Tuning a nanobody against a Trichonephila Pol protein

The target is a segment, possibly a single domain, of the retrovirus-related Pol polyprotein from transposon 412 of Trichonephila. The binding site is mostly helical, mixing hydrophobic and charged side chains beside a short loop.

Target sequence: MLPIDISHIILREPKDKLENYQHIKQVLLQRFKLSAESFRMKFSTHQKQPDALWKDFAYELNNYLEGWLHSLKVKDFNSLKDLVLTDQLKKSFEGS

The starting binder is a 125-residue nanobody: QVQLVESGGGSVQAGGSLRLSCAASGNAFRLVIMGWFRQGPGKEREGVASIITVSGRTYYTDSVKGRFTISQDNAKNTIYLQMNSLKPEDTAMYFCAGATDFTNELLEQEEYDYWGRGTQVTVSS

A model of the two together, with the target as the first chain:
């Protein structure tokens, strides 16, 4: 799990009243969506530099993959299958 | 982009059944998750059931497990909610929703991008 410090995000938002929960929830969900897409792109497009060790490249790939899964709350085998299937289907929509 | 239209709502006595339909049109093929939400009188909107369109896997809130069944007909871009053993507390406006991005928070309304206008279900005792 990547450490995400969300306390500063909450503190930077305008002071809130009865709607604070809805606003905080919306901000957190938007942050996770941006993180998930960023990790997905890094995982799928990351390339090894010629002078990097293979073990370091693998470590970086694993971190991107775990960031992607964590951002989407994927914690079990069935959820992972659904993610992989939907990701592959969406690539086909865009590749058509 | 995507339009969702619910139908099948109505009034029924407790213990009865209703079947809701939600037809998706436009770029409906992009919907990776579809679901049903409801809002009862004076209550916040809550998730009822959802389905992963590619795999057919389903999710339900605890209060409807064993009584409600979500299903899909991908050839028609339509989902259904079969509601059996209805109770007065099931009285609500029922909304169809769809999402184009995958998430495992399948009953959280903030994860859904497209919404229908709703269909009323009233269960009398």
């Amino acid at each position: 799990m990547l450490p995400i410090d969300i306390s500063h995000i909450i503190l930077r938002e305008p002071k809130d009243k009865l709607e604070n929960y809805q606003h905080i929830k919306q901000v957190l969900l938007q942050r996770f969506k941006l993180s998930a897409e960023s990790f997905r792109m890094k995982f799928s497009t990351h390339q090894k530099q010629p002078d990097a060790l293979w073990k370091d490249f693998a470590y970086e790939l694993n971190n991107y993959l775990e960031g992607w899964l964590h951002s989407l709350k994927v914690k079990d085998f069935n959820s992972l299958k659904d993610l992989v299937l939907t990701d592959q289907l969406k690539k086909s929509f865009e590749g058509s | 982009q995507v339009q969702l239209v619910e139908s099948g709502g109505g009034s029924v006595q407790a213990g009865g059944s209703l079947r809701l339909s939600c037809a998706a049109s436009g770029n409906a093929f992009r919907l990776v998750i579809m679901g049903w939400f409801r809002q009862g009188p004076g209550k916040e909107r809550e998730g009822v059931a959802s389905i992963i369109t590619v795999s057919g896997r389903t999710y339900y809130t605890d209060s409807v497990k064993g009584r409600f069944t979500i299903s899909q007909d991908n050839a028609k871009n339509t989902i259904y909610l079969q509601m059996n053993s209805l109770k007065p507390e099931d009285t609500a406006m029922y909304f169809c929703a769809g999402a184009t991005d995958f998430t495992n928070e399948l009953l959280e309304q903030e994860e859904y991008d497209y919404w229908g206008r709703g269909t009323q279900v009233t269960v009398s005792s």

Numbering runs sequentially along each chain, with no antibody scheme. Every structure and every binding effect described here is a computed prediction, not a measurement.

In the starting model, the nanobody's CDR1 touches the target's Thr86 and Phe93, CDR2 gathers around the target's Asp82, and CDR3 reaches the target's Lys25, Leu83 and the loop at Lys73. Each variant is built on the best design so far and compared with it.

Could Phe102Ser + Asn104Asp weaken the interaction? Yes, the prediction is weaker binding. In CDR3, Phe102 lies against the target's Asp82 and Leu83, while Asn104 hydrogen-bonds to the backbone of the target's Leu72 and Lys73. The variant gives up an aromatic ring and adds a charge, but it has no reliable pose, and neither substitution can be singled out.

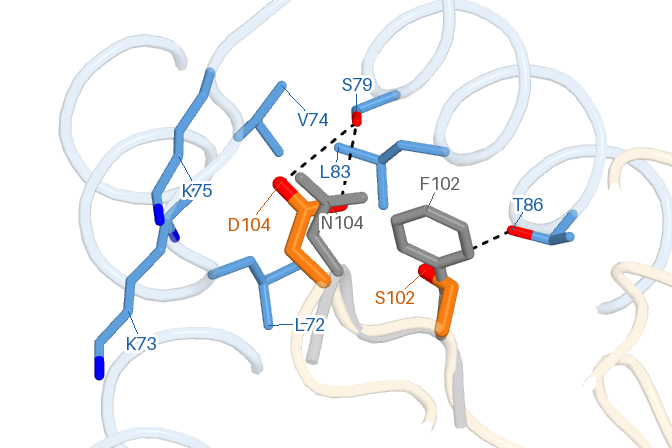
Phe102Ser + Asn104Asp near the target's Leu72, Lys73 and Leu83, with old side chains gray, new ones orange and target residues blue. Throughout, dashed lines are the polar contacts of just the one model drawn; only those that persist from model to model count as bonds in the text.

Would Asn104Leu tighten or loosen the grip? It is predicted to tighten it. Leucine gives up asparagine's hydrogen bonds and settles against the target's Val74 and Ser79, and the binder's Glu105 gains a salt bridge to the target's Lys73. Hydrophobic packing seems to repay the lost bonds, and Leu104 is carried forward.

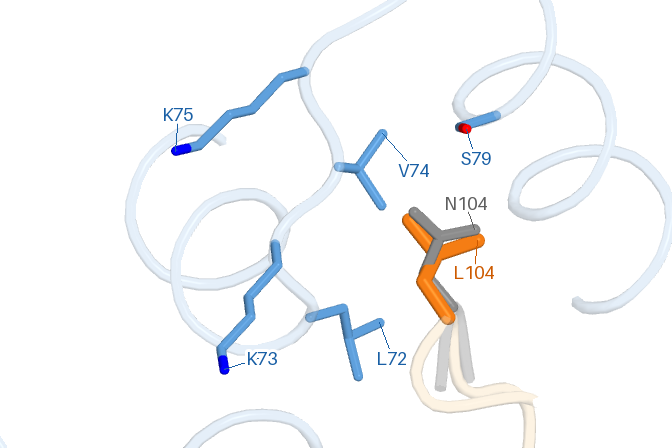
Asn104Leu beside the target's Lys73, Val74 and Ser79.

Is it true that Arg57Tyr binds more poorly? Yes, much more poorly in the prediction. This CDR2 arginine rests on the target's Asn78 and forms a salt bridge with its Asp82. Neutral tyrosine cannot make that bridge, which may explain the loss, although the variant's placement is too uncertain to show it.

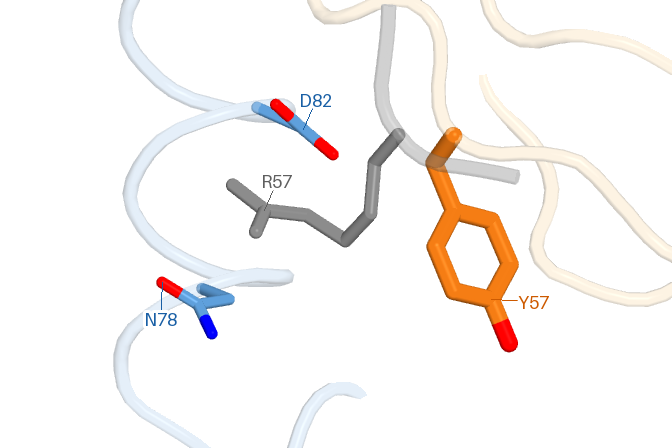
Arg57Tyr with the target's Asn78 and Asp82.

Would you expect Glu110Asp to loosen the hold? No, the computed hold is about the same. The shorter CDR3 acid keeps the salt bridge to the target's Lys25 and adds contact with its Leu29 and a hydrogen bond to its Gln26. The extra contacts bring no clear benefit, so Glu110 stays.

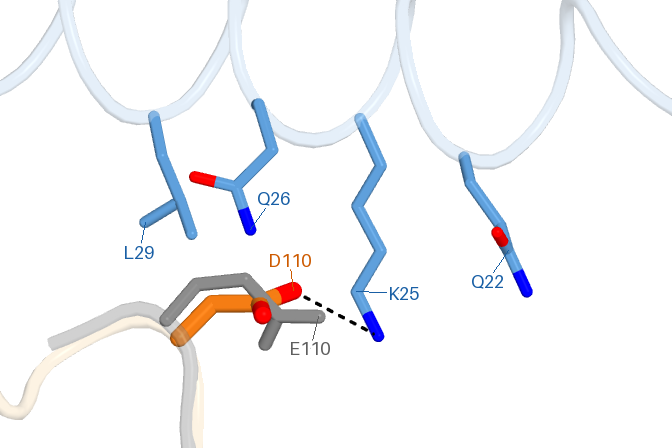
Glu110Asp near the target's Lys25, Gln26 and Leu29.

Might Phe102Met weaken the interaction? Yes, and the predicted loss is large. Phenylalanine now spans the target's Asp82, Leu83 and Thr86, whereas methionine reaches only Leu83, and the binder's Glu110 loses its salt bridge too. A flexible hydrophobic chain appears to be a poor stand-in for a broad, rigid ring.

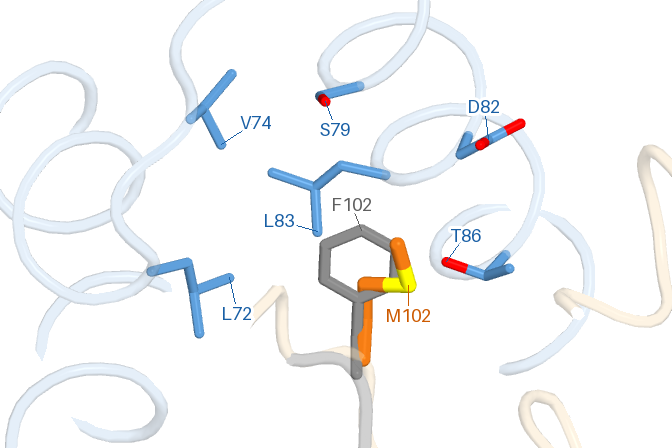
Phe102Met among the target's Asp82, Leu83 and Thr86.

Does Arg57Lys tighten or loosen the grip? The model says it loosens it. Lysine keeps the positive charge but only grazes the target's Ser79 and Asp82, losing both the salt bridge and the contact with its Asn78. Arginine's longer reach and flat guanidinium group probably matter along with its charge.

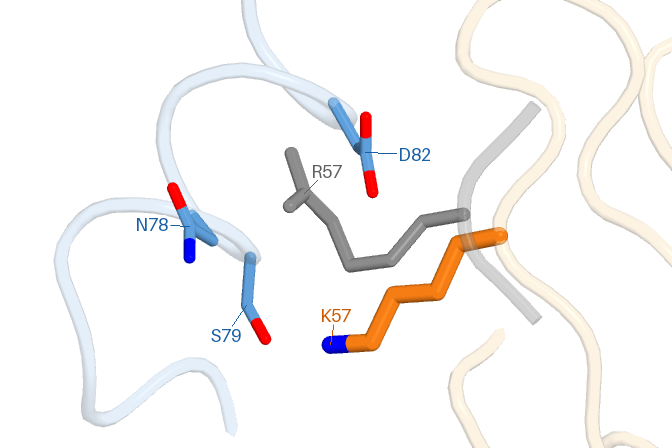
Arg57Lys beside the target's Asn78, Ser79 and Asp82.

Does Val54Leu + Leu104Ile bind more poorly than the best design so far? Yes, it is predicted to. In CDR2, Leu54 keeps valine's contacts with the target's Leu85 and Leu89 and adds its Thr86. Ile104, branched closer to the backbone than leucine, leaves the target's Val74 and Ser79 for its Lys73. That shift could be the cost, but either substitution may be responsible.

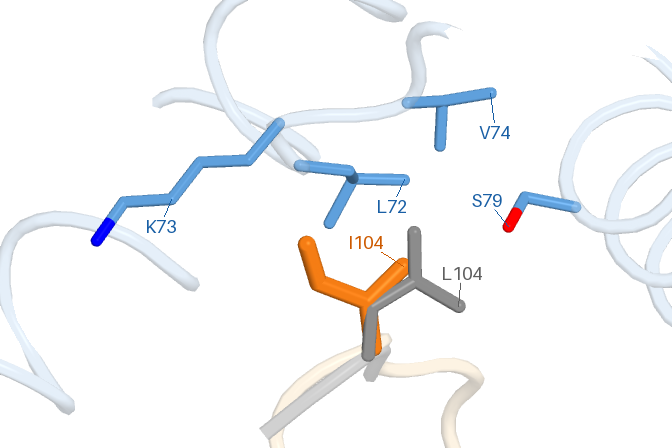
Leu104Ile with the target's Lys73, Val74 and Ser79.

Should we expect Phe29Tyr + Asp101Tyr to loosen the hold? No, predicted binding is comparable. In CDR1, Tyr29 meets the target's Phe93 just as phenylalanine does. In CDR3, Asp101's salt bridges to the target's Lys33 and Lys90 give way to a tyrosine that lies against Lys33 and hydrogen-bonds to its backbone. Those bridges may be replaceable, though the pair is not kept.

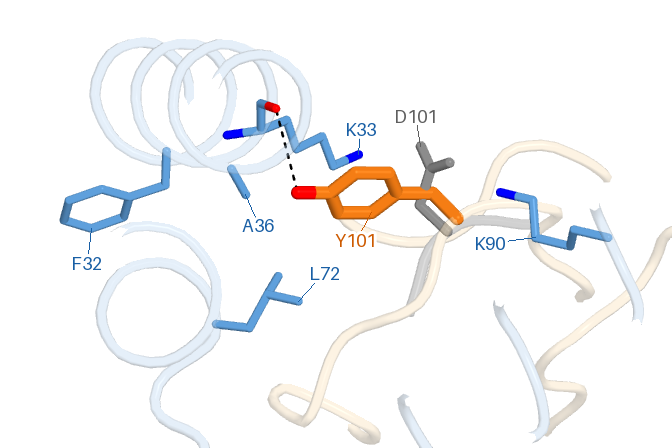
Asp101Tyr near the target's Phe32, Lys33 and Lys90.

Could Phe29Tyr + Glu111Tyr weaken the interaction? That is unlikely, as the model has it strengthening. Tyr29 again sits on the target's Phe93, and CDR3's Tyr111 takes over glutamate's contact with the target's Leu29. The binder's Arg57 also gains a hydrogen bond to the target's Ser79. A ring plausibly suits leucine better than an acid does, but neither substitution is tested alone. Both are carried forward.

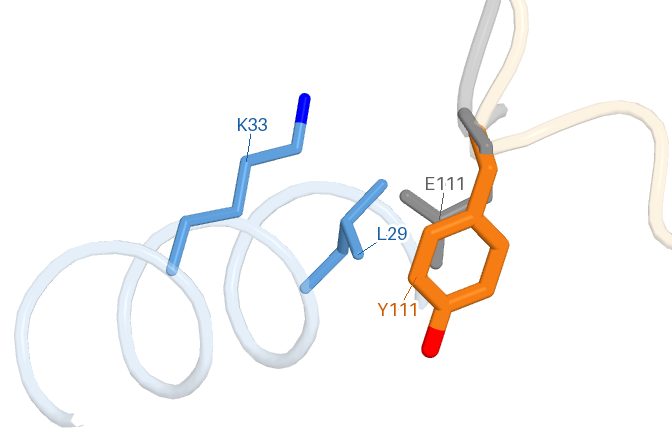
Glu111Tyr beside the target's Leu29 and Lys33.

Would Asp101Glu + Phe102Tyr tighten or loosen the grip? It is expected to loosen it greatly. Glu101 preserves the salt bridge to the target's Lys90. Tyr102 stays on the target's Asp82 and Leu83 and hydrogen-bonds to the backbone of its Ser79, but loses its Thr86, while the binder's Arg57 loses its own bond to Ser79. The hydroxyl may crowd this spot, though the longer acid could share the blame.

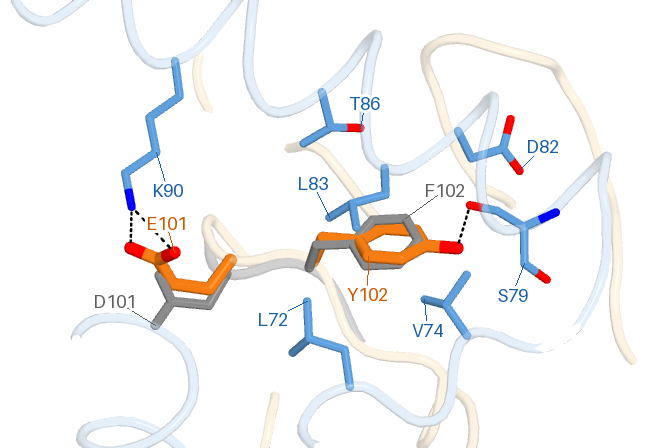
Asp101Glu + Phe102Tyr with the target's Ser79, Asp82, Leu83, Thr86 and Lys90.

Is Ile52Val a poorer binder? Yes, according to the prediction. Both side chains at this CDR2 position touch the target's Asp82, so the contacts do not explain the drop. Valine is one carbon smaller and may fill the space less snugly.

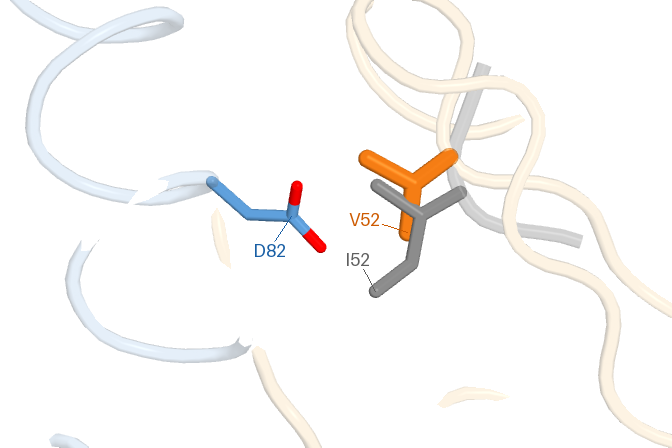
Ile52Val next to the target's Asp82.

Would you expect Leu104Ala to loosen the hold? Yes, the modelled hold is looser. Alanine restores the backbone hydrogen bond to the target's Leu72 and touches its Lys73 and Val74, but no longer reaches its Ser79. The binder's Glu105 also loses its salt bridge to the target's Lys73. Here the regained bond apparently falls short of what leucine provides.

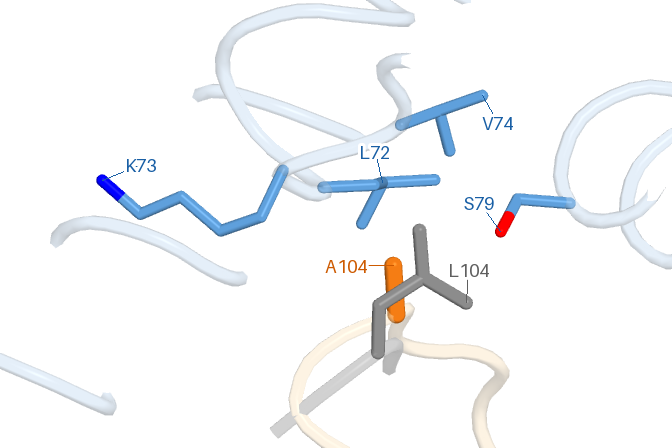
Leu104Ala near the target's Leu72, Lys73, Val74 and Ser79.

Could Asp101Val + Leu104Ala weaken the interaction? Probably not, since binding is predicted to strengthen. Val101 trades the salt bridge to the target's Lys90 for packing against its Phe32 and Lys33. Ala104 makes the same contacts as in the previous variant, while the binder's Thr103 gains a hydrogen bond to the target's Leu72 backbone and Phe102 reaches the target's Val74. Since Leu104Ala alone is unfavorable, the gain points to Val101, at least alongside alanine. Both substitutions are kept.

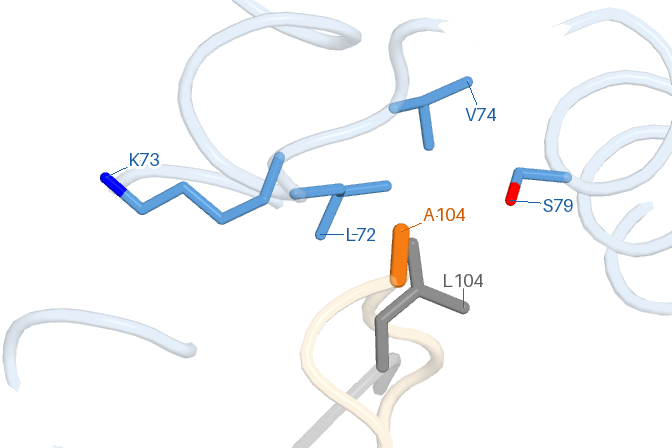
Leu104Ala against the target's Leu72, Lys73 and Val74.

Does Phe102Ile tighten or loosen the grip? It loosens it sharply in the model. Phenylalanine now covers the target's Val74, Ser79, Asp82 and Leu83. Isoleucine keeps the last two and adds the target's Thr86, but loses the first two, and the binder's Val101 comes away from the target's Phe32 and Lys33. The ring seems to help seat its CDR3 neighbors as well.

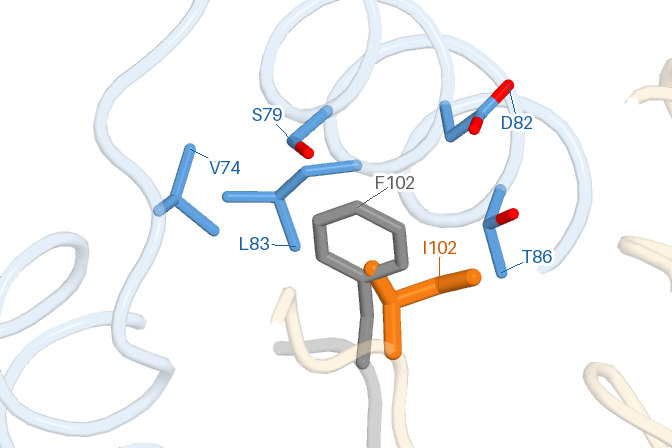
Phe102Ile among the target's Val74, Ser79, Asp82, Leu83 and Thr86.

Is it true that Arg57Glu + Asp113Glu binds more poorly? Yes, the predicted binding is far weaker. Glu57 replaces the salt-bridge partner of the target's Asp82 with a like charge. Glu113 lengthens a CDR3 acid that touches the target's Leu29 and pairs with its Lys33. Repulsion at position 57 is a reasonable suspect, but with two substitutions and no dependable pose it remains an inference.

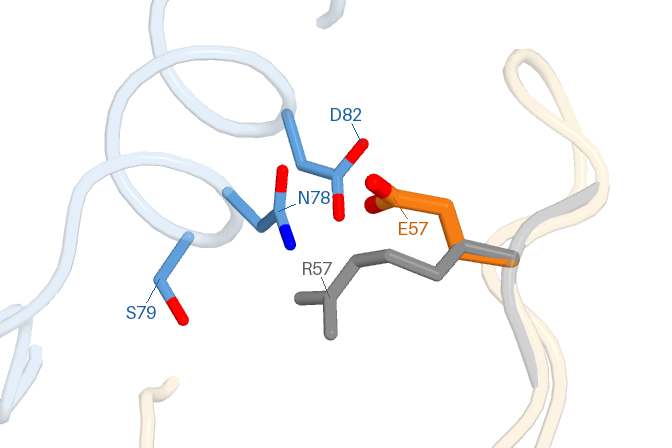
Arg57Glu, laid onto the earlier design's pose, with the target's Asn78, Ser79 and Asp82.

Should Phe102Asn + Thr103Ser loosen the hold? Yes, the model predicts a large loss and cannot place the binder with confidence. Asparagine puts a small polar group where the ring covers the target's Val74 and Leu83. Serine retains a hydroxyl like that of Thr103, which hydrogen-bonds to the target's Leu72 backbone. Losing the ring fits the earlier results, although its share is not isolated.

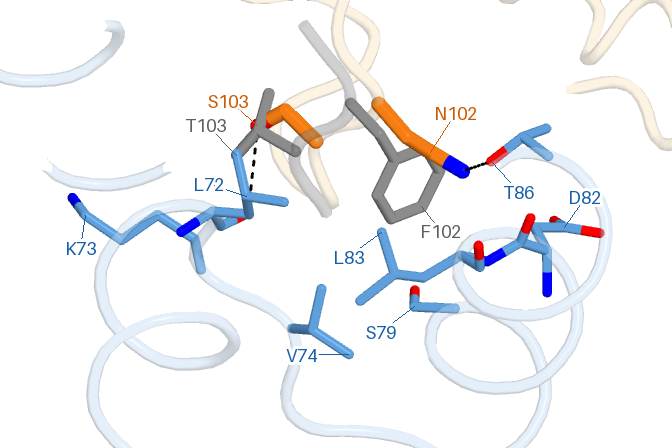
Phe102Asn + Thr103Ser near the target's Leu72, Val74, Asp82 and Leu83.

The best design overall carries Phe29Tyr + Asp101Val + Asn104Ala + Glu111Tyr. It is predicted to bind far better than the start, with moderate confidence in the modelled interface.

Final sequence: QVQLVESGGGSVQAGGSLRLSCAASGNAYRLVIMGWFRQGPGKEREGVASIITVSGRTYYTDSVKGRFTISQDNAKNTIYLQMNSLKPEDTAMYFCAGATVFTAELLEQEYYDYWGRGTQVTVSS

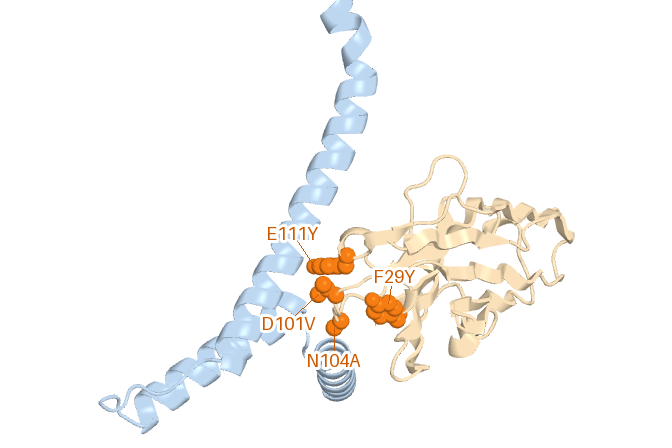
The final complex, with the target pale blue, the binder pale orange and the side chains that differ from the start as orange spheres.

For this target, the predictions favor a binder anchored by Phe102, against the target's Val74 and Leu83, and by Arg57, paired with the target's Asp82. Every variant that replaces either fares worse, even with a similar side chain. They also prefer isoleucine to valine at binder position 52, beside that same aspartate.

Around those anchors, the models favor hydrophobic or aromatic surface toward the target's Phe32, supplied by Val101 and Tyr111, and retain an aromatic residue at binder position 29 against the target's Phe93. Position 104 depends on its neighbors: leucine beats asparagine and alanine alongside Asp101, while alanine serves in the best design alongside Val101. The predictions argue against giving up the plain phenyl ring at 102, shortening or removing the positive side chain at 57, and assuming that an added hydrogen bond means a better binder.